# Antibody substitutions at an interface with ATP:cob(I)alamin adenosyltransferase

The target was ATP:cob(I)alamin adenosyltransferase from Pseudomonadota.

Target sequence: MRRTVMRRHDIFMLICSAEFAPPDDPLMSETAREGNEVMQLTSRQAQAILDGGEAKANELGLPVVVAVLDAGAHLKAFRRMDGAVLASIDIAIRKATTAALFQANSEAVWEYCKPGAPAQGLQLTNGGLATFGGGIPLRSLDGTVIGALGVSGGAVSQDIEVAQAALGAFENLIR

Starting antibody Fv, with its heavy chain (HC) and light chain (LC) each numbered sequentially: VH: DVQLQESGPGLVKPSQSLSLTCTVTGYTYTILTFFNWIRQFPGNKLEWMGYISFQDDIYYNPSLKSRISITRDTSKNQFFLQLNSVTTEDTATYYCAIYGNNQDYWGQGTLVTVSA VL: DIVLTQSPTIMSVSPGEKVTLTCSASSSVNDKDMYWYQQKPGSSPKVWIYSTSILESGVPARFSGSGSGTSYSLTISSMEAEDAASYFCLQSEGATRTFGGGTKLELK

Structure prediction before any mutation:
């Protein structure tokens, strides 16, 4: 009996990765490997993002939640600091989800969905979108979005500071 | 690098139409992209004229609604301003601008003078 | 439409002094929809502060923004020569956008 809590995106991504493993052909393997390296967020990168965010949060004296998603908006890594508000668990995930799906900082979505805007109510779709700061897409060197991070725990401005530090850790690593 | 460049005539006669083109390079559009026209009058006052969104939602400044048209051509990375029935009060520097990801990108502006 | 009023039109400030620029709205504005732009001579305006209080990337920490309802401000904790520019508030409630008249900030 299959558990209904497992998301279809998690299953699909796992199946697709297995189906597209590099072939025996050295040229195909090298091309596929190079493409995968550019197109995929690694566990090492995700941990650096969590570490960079937590370090900044500690400087501010602010316990936060940091969430890291892959390009499909599936959870890649997560850290809840002791003392973080419980609501920040979902809020950090929703900020990262918003950034992954719209390929933009989470607060940029507000302009499209605010009262009177073209898509008023958009924030109620996609399981709920966070249209305020703290979500940032993760880009490879060629500009492709390969994941997203989200931070929640303090004032929106503080969440942005922590998110920017986490992004900086990622950018230092890929340089 | 993202660049926006306004082009079009610098001199327009009263009662005629003002037509400008904005050419965009180096920007990757998203559903959140808004293509704006803004003008700055002598004396520095700024006026937002309107936008067209990536999904072709169009909104104009109510003061211009009867005279303004904003359109885009996705195949050429361009968007356009037409302002009909101009008067000398429409003399201004016209900017095109894209807003996205909490950053905006503006062209350098082009002066359009309306005079007989 | 909402009218944004910035006074004075020109403000002269000595180096190191605290600066406060004000923007008054004719009716209440959602603070998520309040912006500040900086414009230097010969250049186009740039977003400097968004959502009332959030600094754009690259803006020095000496800048801050605050306000709610009909009263908003931009503060520079210690005036520097590079801060001399025109500053415009903007509100974007709904689909329309309105600029304030601007304040030219000069170094004494």
């Amino acid at each position: 009996m299959r558990r209904t809590v497992m998301r279809r995106h998690d299953i699909f991504m796992l199946i697709c990765s297995a189906e597209f493993a590099p072939p025996d052909d050295p040229l195909m393997s090298e091309t596929a490997r190079e493409g995968n390296e550019v197109m995929q967020l690694t566990s090492r990168q995700a941990q650096a993002i969590l570490d960079g965010g937590e370090a900044k949060a500690n400087e501010l004296g602010l316990p936060v939640v940091v969430a890291v998603l892959d390009a499909g908006a599936h959870l890649k890594a997560f850290r809840r600091m002791d003392g973080a508000v419980l609501a920040s668990i979902d809020i950090a995930i929703r900020k990262a989800t918003t950034a992954a799906l719209f390929q933009a900082n989470s607060e940029a979505v507000w302009e499209y969905c605010k009262p009177g805007a073209p898509a008023q109510g958009l924030q109620l779709t996609n399981g709920g979108l966070a249209t305020f700061g703290g979500g940032i897409p993760l880009r490879s060197l060629d500009g492709t979005v390969i994941g997203a991070l989200g931070v929640s725990g303090g004032a929106v401005s503080q969440d942005i500071e922590v998110a920017q530090a986490a992004l900086g850790a990622f950018e230092n690593l890929i340089r | 690098d993202v660049q926006l460049q306004e082009s079009g005539p610098g001199l327009v006669k009263p009662s005629q139409s003002l037509s400008l083109t904005c050419t965009v390079t180096g920007y990757t559009y998203t559903i959140l992209t808004f293509f704006n026209w803004i003008r700055q009058f002598p004396g520095n006052k700024l006026e937002w004229m309107g936008y067209i969104s990536f999904q072709d939602d169009i909104y104009y400044n109510p003061s211009l609604k009867s005279r303004i048209s904003i359109t885009r051509d996705t195949s050429k990375n361009q968007f356009f301003l037409q302002l009909n029935s101009v008067t000398t009060e429409d003399t201004a520097t016209y900017y095109c601008a894209i807003y996205g990801n909490n950053q905006d990108y503006w062209g350098q502006g082009t002066l359009v003078t309306v005079s007989a | 439409d909402i009218v944004l009023t910035q006074s004075p039109t020109i403000m002269s400030v000595s180096p190191g002094e605290k600066v406060t620029l004000t923007c008054s709205a004719s009716s209440s504005v959602n603070d998520k929809d309040m912006y500040w732009y900086q414009q230097k001579p010969g250049s186009s305006p740039k977003v400097w502060i968004y959502s009332t209080s959030i600094l754009e990337s690259g803006v020095p920490a000496r800048f801050s923004g605050s306000g709610s309802g009909t009263s908003y401000s931009l503060t520079i904790s210690s005036m520097e020569a590079e801060d001399a520019a025109s500053y415009f508030c903007l509100q974007s409630e709904g689909a329309t956008r309105t600029f304030g008249g601007g304040t030219k900030l000069e170094l004494k």

Every structure and effect described here was predicted computationally rather than measured.

## The acidic face of the target helix

The first candidate changed HC Tyr99 to Arg in CDR-H3 and was predicted to bind more tightly than the starting design. The tyrosine had rested against target Glu111, whereas the arginine made no consistent contact, and HC Ile31, Asn101 and Asn102 each lost some packing. A positive charge may have suited this acidic region, but the contacts did not explain the gain. This candidate became the template, the best design so far, on which further substitutions were made.

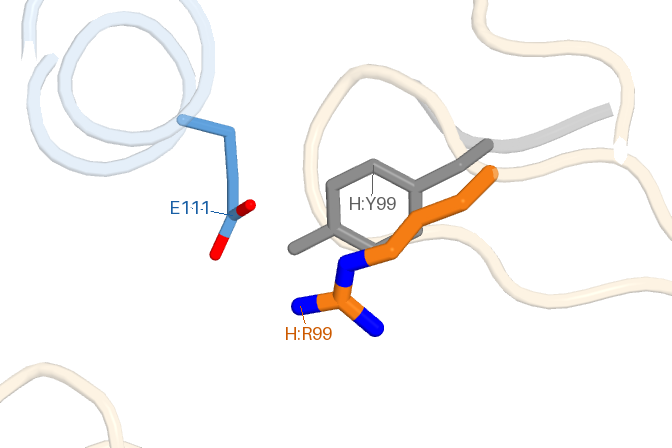
HC Tyr99 to Arg near target Glu111, with the old side chain in gray, the new one in orange and the target in blue. These views use one predicted model apiece and draw its polar contacts as dashes; some don't hold up in repeat predictions, and the text doesn't count them.

The next candidate combined LC Lys32 to Arg in CDR-L1 with LC Tyr50 to Arg in the framework, and its modelled binding was stronger than the template's. LC Arg32 still lay against target Trp110 and added a hydrogen bond to the backbone of target Thr131. LC Arg50 replaced a hydrogen bond to target Glu107 with packing and a salt bridge, while HC Asn102 gained a hydrogen bond to target Asn105. Either arginine could have contributed, and both were carried forward.

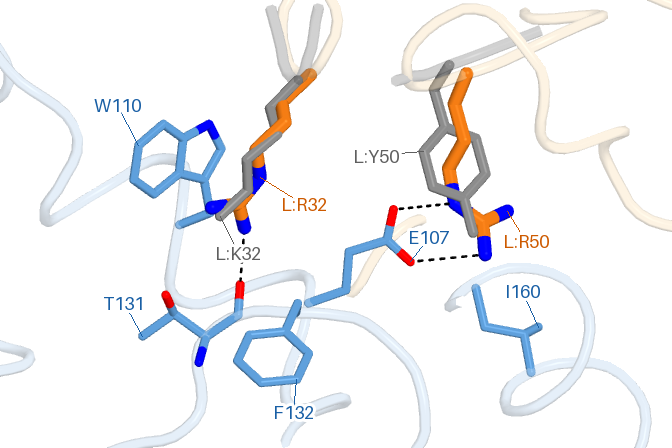
LC Lys32 to Arg and LC Tyr50 to Arg, with target Glu107, Trp110 and Thr131.

With HC Asn102 to Pro in CDR-H3 and LC Asn30 to Ile in CDR-L1, predicted affinity fell. Proline, which has no side-chain hydrogen-bonding group and constrains the backbone, gave up the bond to target Asn105. The isoleucine lost only a marginal contact with target Trp110. The proline seemed the likelier cause, although the pairing left this unproven, and neither substitution was kept.

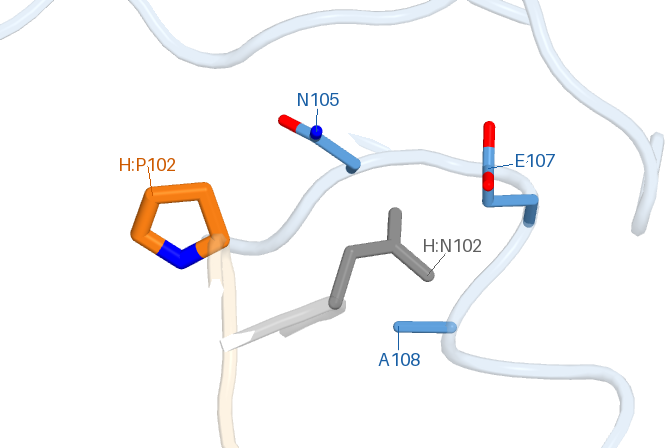
HC Asn102 to Pro beside target Asn105, Glu107 and Ala108.

Changing LC Ser92 to Tyr in CDR-L3 was predicted to loosen binding. The backbone hydrogen bond to target Lys114 survived, but the one from the serine hydroxyl disappeared. The ring settled against target Glu111, which lost its hydrogen bond to LC Tyr35, and HC Asn102 lost its bond to target Asn105. A small polar residue apparently fitted this network better, and serine stayed.

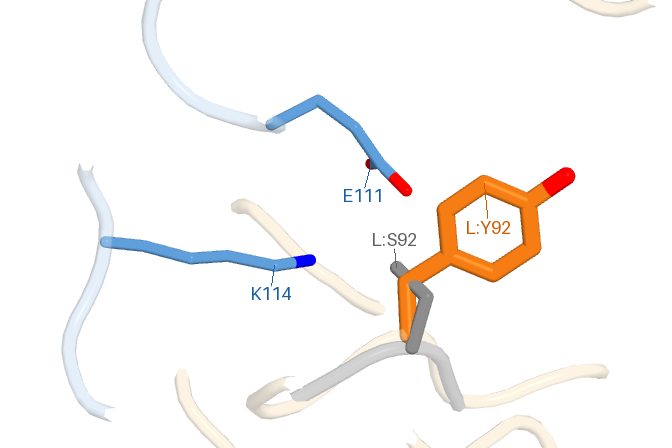
LC Ser92 to Tyr near target Glu111 and Lys114, with the old binder superimposed on the new pose.

HC Tyr59 to Phe in CDR-H2, together with HC Asn102 to Leu, gave stronger computed binding than the template. The phenylalanine preserved the contact with target Pro118, which thus needed no hydroxyl. The leucine exchanged a hydrogen bond for packing across target Asn105, Glu107 and Ala108, suggesting that this patch favored nonpolar coverage. Their contributions were not separated, and both entered the template.

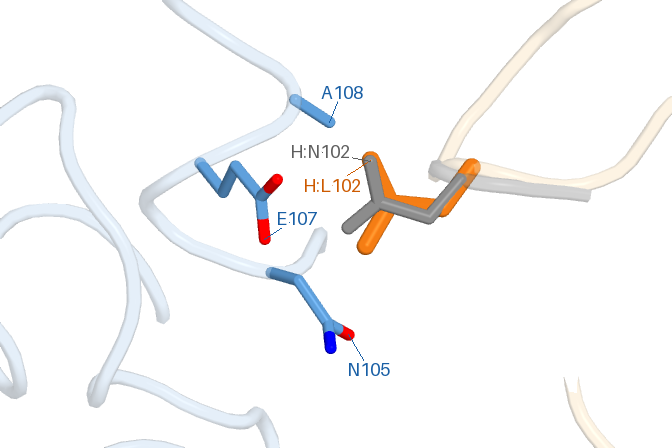
HC Asn102 to Leu beside target Asn105, Glu107 and Ala108.

## The region around target Tyr112 and the interface rim

Predicted affinity dropped sharply with LC Ile54 to His in CDR-L2 and LC Gly94 to Thr in CDR-L3. Both positions only grazed the target before and after. Elsewhere, however, LC Arg50 lost its salt bridge to target Glu107 and HC Phe59 its packing against target Pro118, although HC Gln55 gained a hydrogen bond to target Tyr112. Replacing a flexible glycine with a branched residue may have shifted the fit, but the histidine could also have been responsible. The template was unchanged.

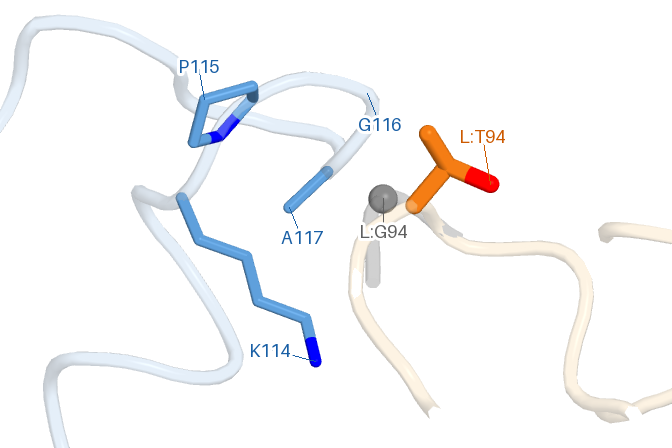
LC Gly94 to Thr beside target Lys114, Pro115, Gly116 and Ala117.

A candidate carrying HC Phe34 to Leu in CDR-H1 and LC Ile54 to Pro was expected to bind more loosely. The phenylalanine had spanned target Glu111 and Tyr112, but the smaller leucine reached only the glutamate, and HC Asp57 lost its hydrogen bond to target Tyr112. The proline removed faint contacts with target Glu107 and Ile160 and may have strained its loop. Neither was retained.

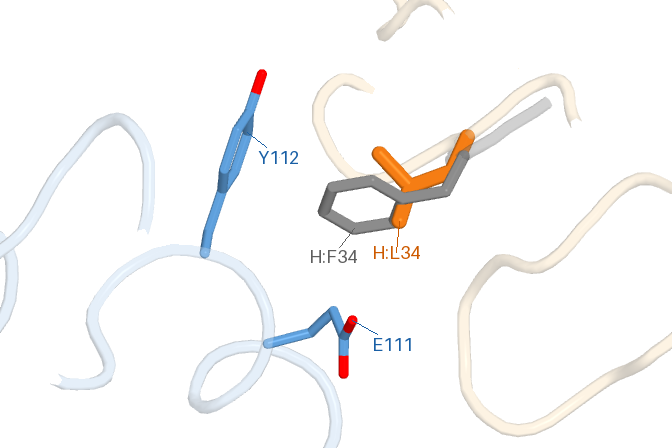
HC Phe34 to Leu beside target Glu111 and Tyr112.

When HC Phe34 to Leu was paired with HC Asn101 to Asp in CDR-H3, modelled binding was about equivalent to the template's. Here the leucine reached both target Glu111 and Tyr112, so it did not inevitably sacrifice that packing. The aspartate added packing and a hydrogen bond to target Asn105, and the backbone of HC Ile31 bonded to target Tyr112. These gains may have offset the lost packing of HC Ile31 and Leu32 against target Phe102 and the lost HC Asp57 hydrogen bond. The template was kept.

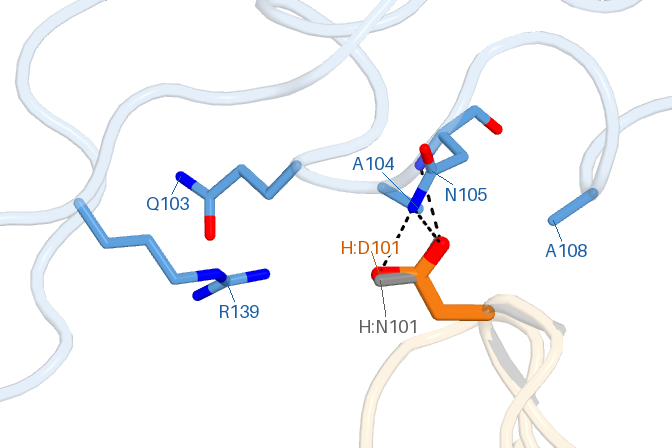
HC Asn101 to Asp near target Ala104, Asn105 and Ala108.

As a result of HC Leu102 to Phe and LC Arg97 to His in CDR-L3, much predicted affinity was lost. The phenylalanine merely brushed target Asn105 and Gln164, perhaps being too bulky to sit where leucine had. Histidine, shorter than arginine and mostly neutral, lost the salt bridge to target Glu111. A replacement bridge from HC Arg99 and new hydrogen bonds from HC Gln55 and LC Gly94 did not compensate. Either substitution could have dominated, and both were discarded.

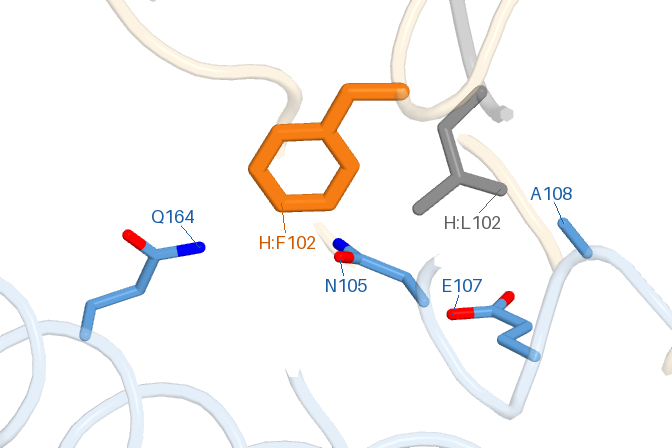
HC Leu102 to Phe with target Asn105, Glu107, Ala108 and Gln164.

## Target Trp110 and the light-chain loops

Changing LC Arg32 to Ile was predicted to make binding looser. Isoleucine still lay against target Trp110, but its side chain could not donate a hydrogen bond to the backbone of target Thr131. The bond between HC Asp57 and target Tyr112 also disappeared. Packing alone seemed insufficient at this position, and arginine remained.

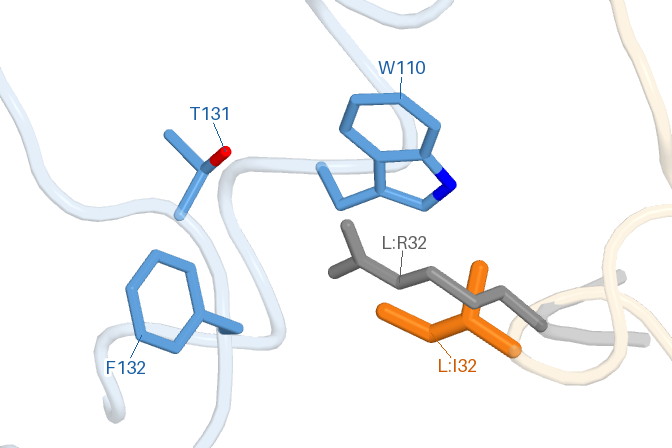
LC Arg32 to Ile beside target Trp110, Thr131 and Phe132.

Compared with the template, LC Glu56 to Met in CDR-L2 gave stronger computed binding. Neither residue engaged the target consistently, and the only contact gained was between HC Ile31 and target Tyr112. Removing a negative charge might have eased the approach to the acidic helix, but no direct contact accounted for the result. The methionine joined the template.

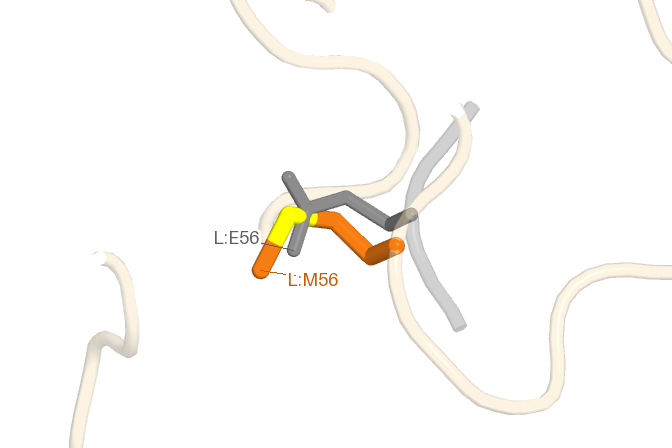
LC Glu56 to Met, with no target residue close enough to be drawn.

HC Phe34 to Arg, combined with LC Asp33 to Tyr in CDR-L1, caused a large loss of predicted affinity. The arginine formed a salt bridge with target Glu111, but target Tyr112 lost its packing against both this position and HC Ile31. The tyrosine kept a hydrogen bond to target Trp110 and packed against it, yet target Lys114 lost its salt bridge and its bond to the LC Ser92 side chain, gaining a backbone bond from LC Gly94. Lost aromatic packing and lost charge pairing were both plausible causes, and neither substitution was adopted.

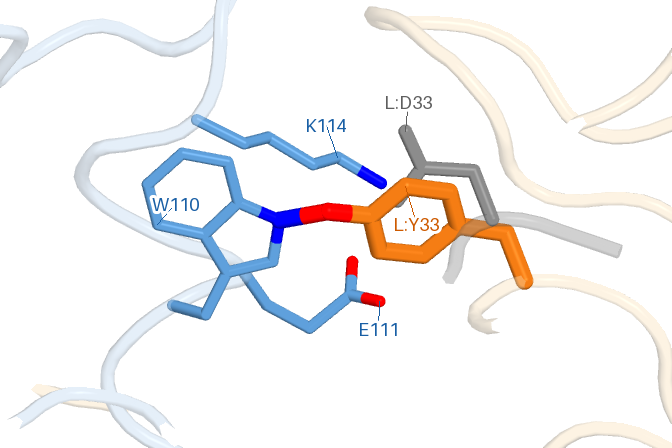
LC Asp33 to Tyr beside target Trp110, Glu111 and Lys114.

The candidate with LC Arg32 to Tyr was expected to hold the target less tightly. Like isoleucine, tyrosine preserved the contact with target Trp110 but lost the hydrogen bond to the backbone of target Thr131. No other contact changed, which strengthened the inference that this bond, or the accompanying positive charge, mattered. Arginine was again retained.

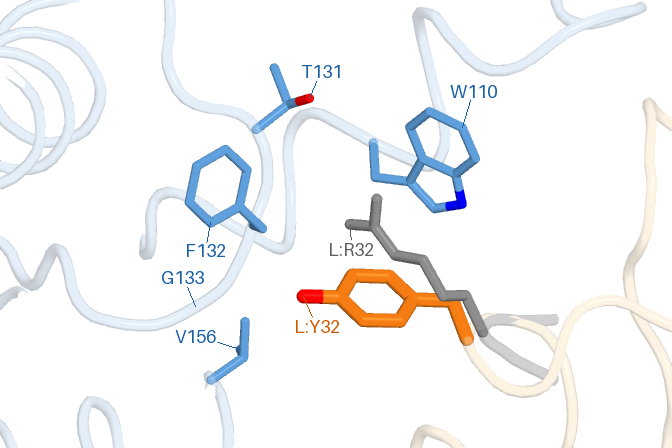
LC Arg32 to Tyr near target Trp110, Thr131 and Phe132.

## CDR-H3 against the target helix

HC Arg99 to Lys was roughly equivalent to the template in modelled binding. The lysine formed a salt bridge with target Glu111, which the arginine had only skimmed. Because LC Arg97 already paired with that glutamate, another partner may have added little. HC Arg99 stayed.

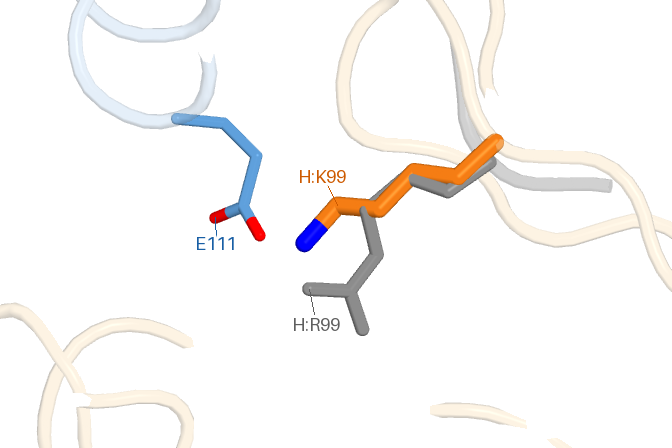
HC Arg99 to Lys near target Glu111.

Changing HC Leu102 to Gly reduced predicted affinity. Packing across target Asn105, Glu107 and Ala108 shrank to a glancing contact with the alanine. HC Arg99 gained a salt bridge to target Glu111 and LC Ile54 packed against target Ile160, without making up the difference. This isolated substitution supported a role for the leucine side chain, although glycine may also have made the loop more mobile. Leucine was kept.

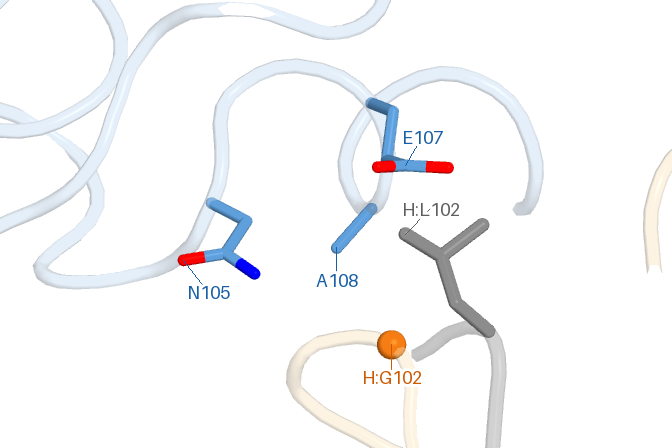
HC Leu102 to Gly beside target Asn105, Glu107 and Ala108.

## The interface as a whole

The best design carried HC Tyr59 to Phe, Tyr99 to Arg and Asn102 to Leu, together with LC Lys32 to Arg, Tyr50 to Arg and Glu56 to Met. It was predicted to bind far more strongly than the starting design, through a confidently modelled interface.

Final sequence: VH: DVQLQESGPGLVKPSQSLSLTCTVTGYTYTILTFFNWIRQFPGNKLEWMGYISFQDDIFYNPSLKSRISITRDTSKNQFFLQLNSVTTEDTATYYCAIRGNLQDYWGQGTLVTVSA VL: DIVLTQSPTIMSVSPGEKVTLTCSASSSVNDRDMYWYQQKPGSSPKVWIRSTSILMSGVPARFSGSGSGTSYSLTISSMEAEDAASYFCLQSEGATRTFGGGTKLELK

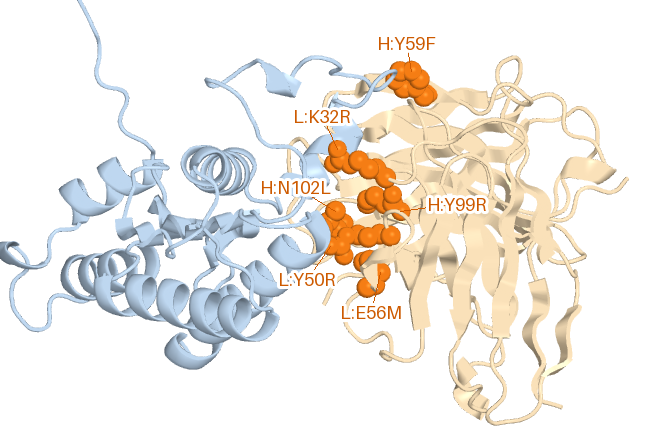
The final complex, with the target in pale blue, the binder in pale orange and side chains that differ from the start as orange spheres.

The predictions favored a division of labor between the chains. The heavy chain supplied mainly nonpolar packing, with HC Ile31, Leu32 and Phe34 covering the surface around target Phe102 and Tyr112, HC Phe59 meeting target Pro118, and a medium-sized aliphatic residue, HC Leu102, lying over target Ala108. HC Asp57 and Asn101 added hydrogen bonds. The light chain supplied complementary polar groups: LC Arg50 for target Glu107, LC Arg97 for target Glu111, and the acidic LC Asp33 and small LC Ser92 for target Lys114. LC Arg32 combined packing against target Trp110 with a donor that reached the backbone of target Thr131. Outside the consistent contacts, the predictions preferred a basic residue at HC position 99 and methionine over glutamate at LC position 56.

Individual substitutions argued against isoleucine or tyrosine at LC position 32, tyrosine at LC position 92 and glycine at HC position 102. Paired substitutions cautioned, less conclusively, against loop prolines, phenylalanine at HC position 102, arginine at HC position 34, and replacement of LC Asp33, Ile54, Gly94 or Arg97. No candidate that gained a salt bridge to target Glu111 improved predicted binding, so the predictions favored preserving the existing packing and charge pairs over trading them for a new partner at that residue.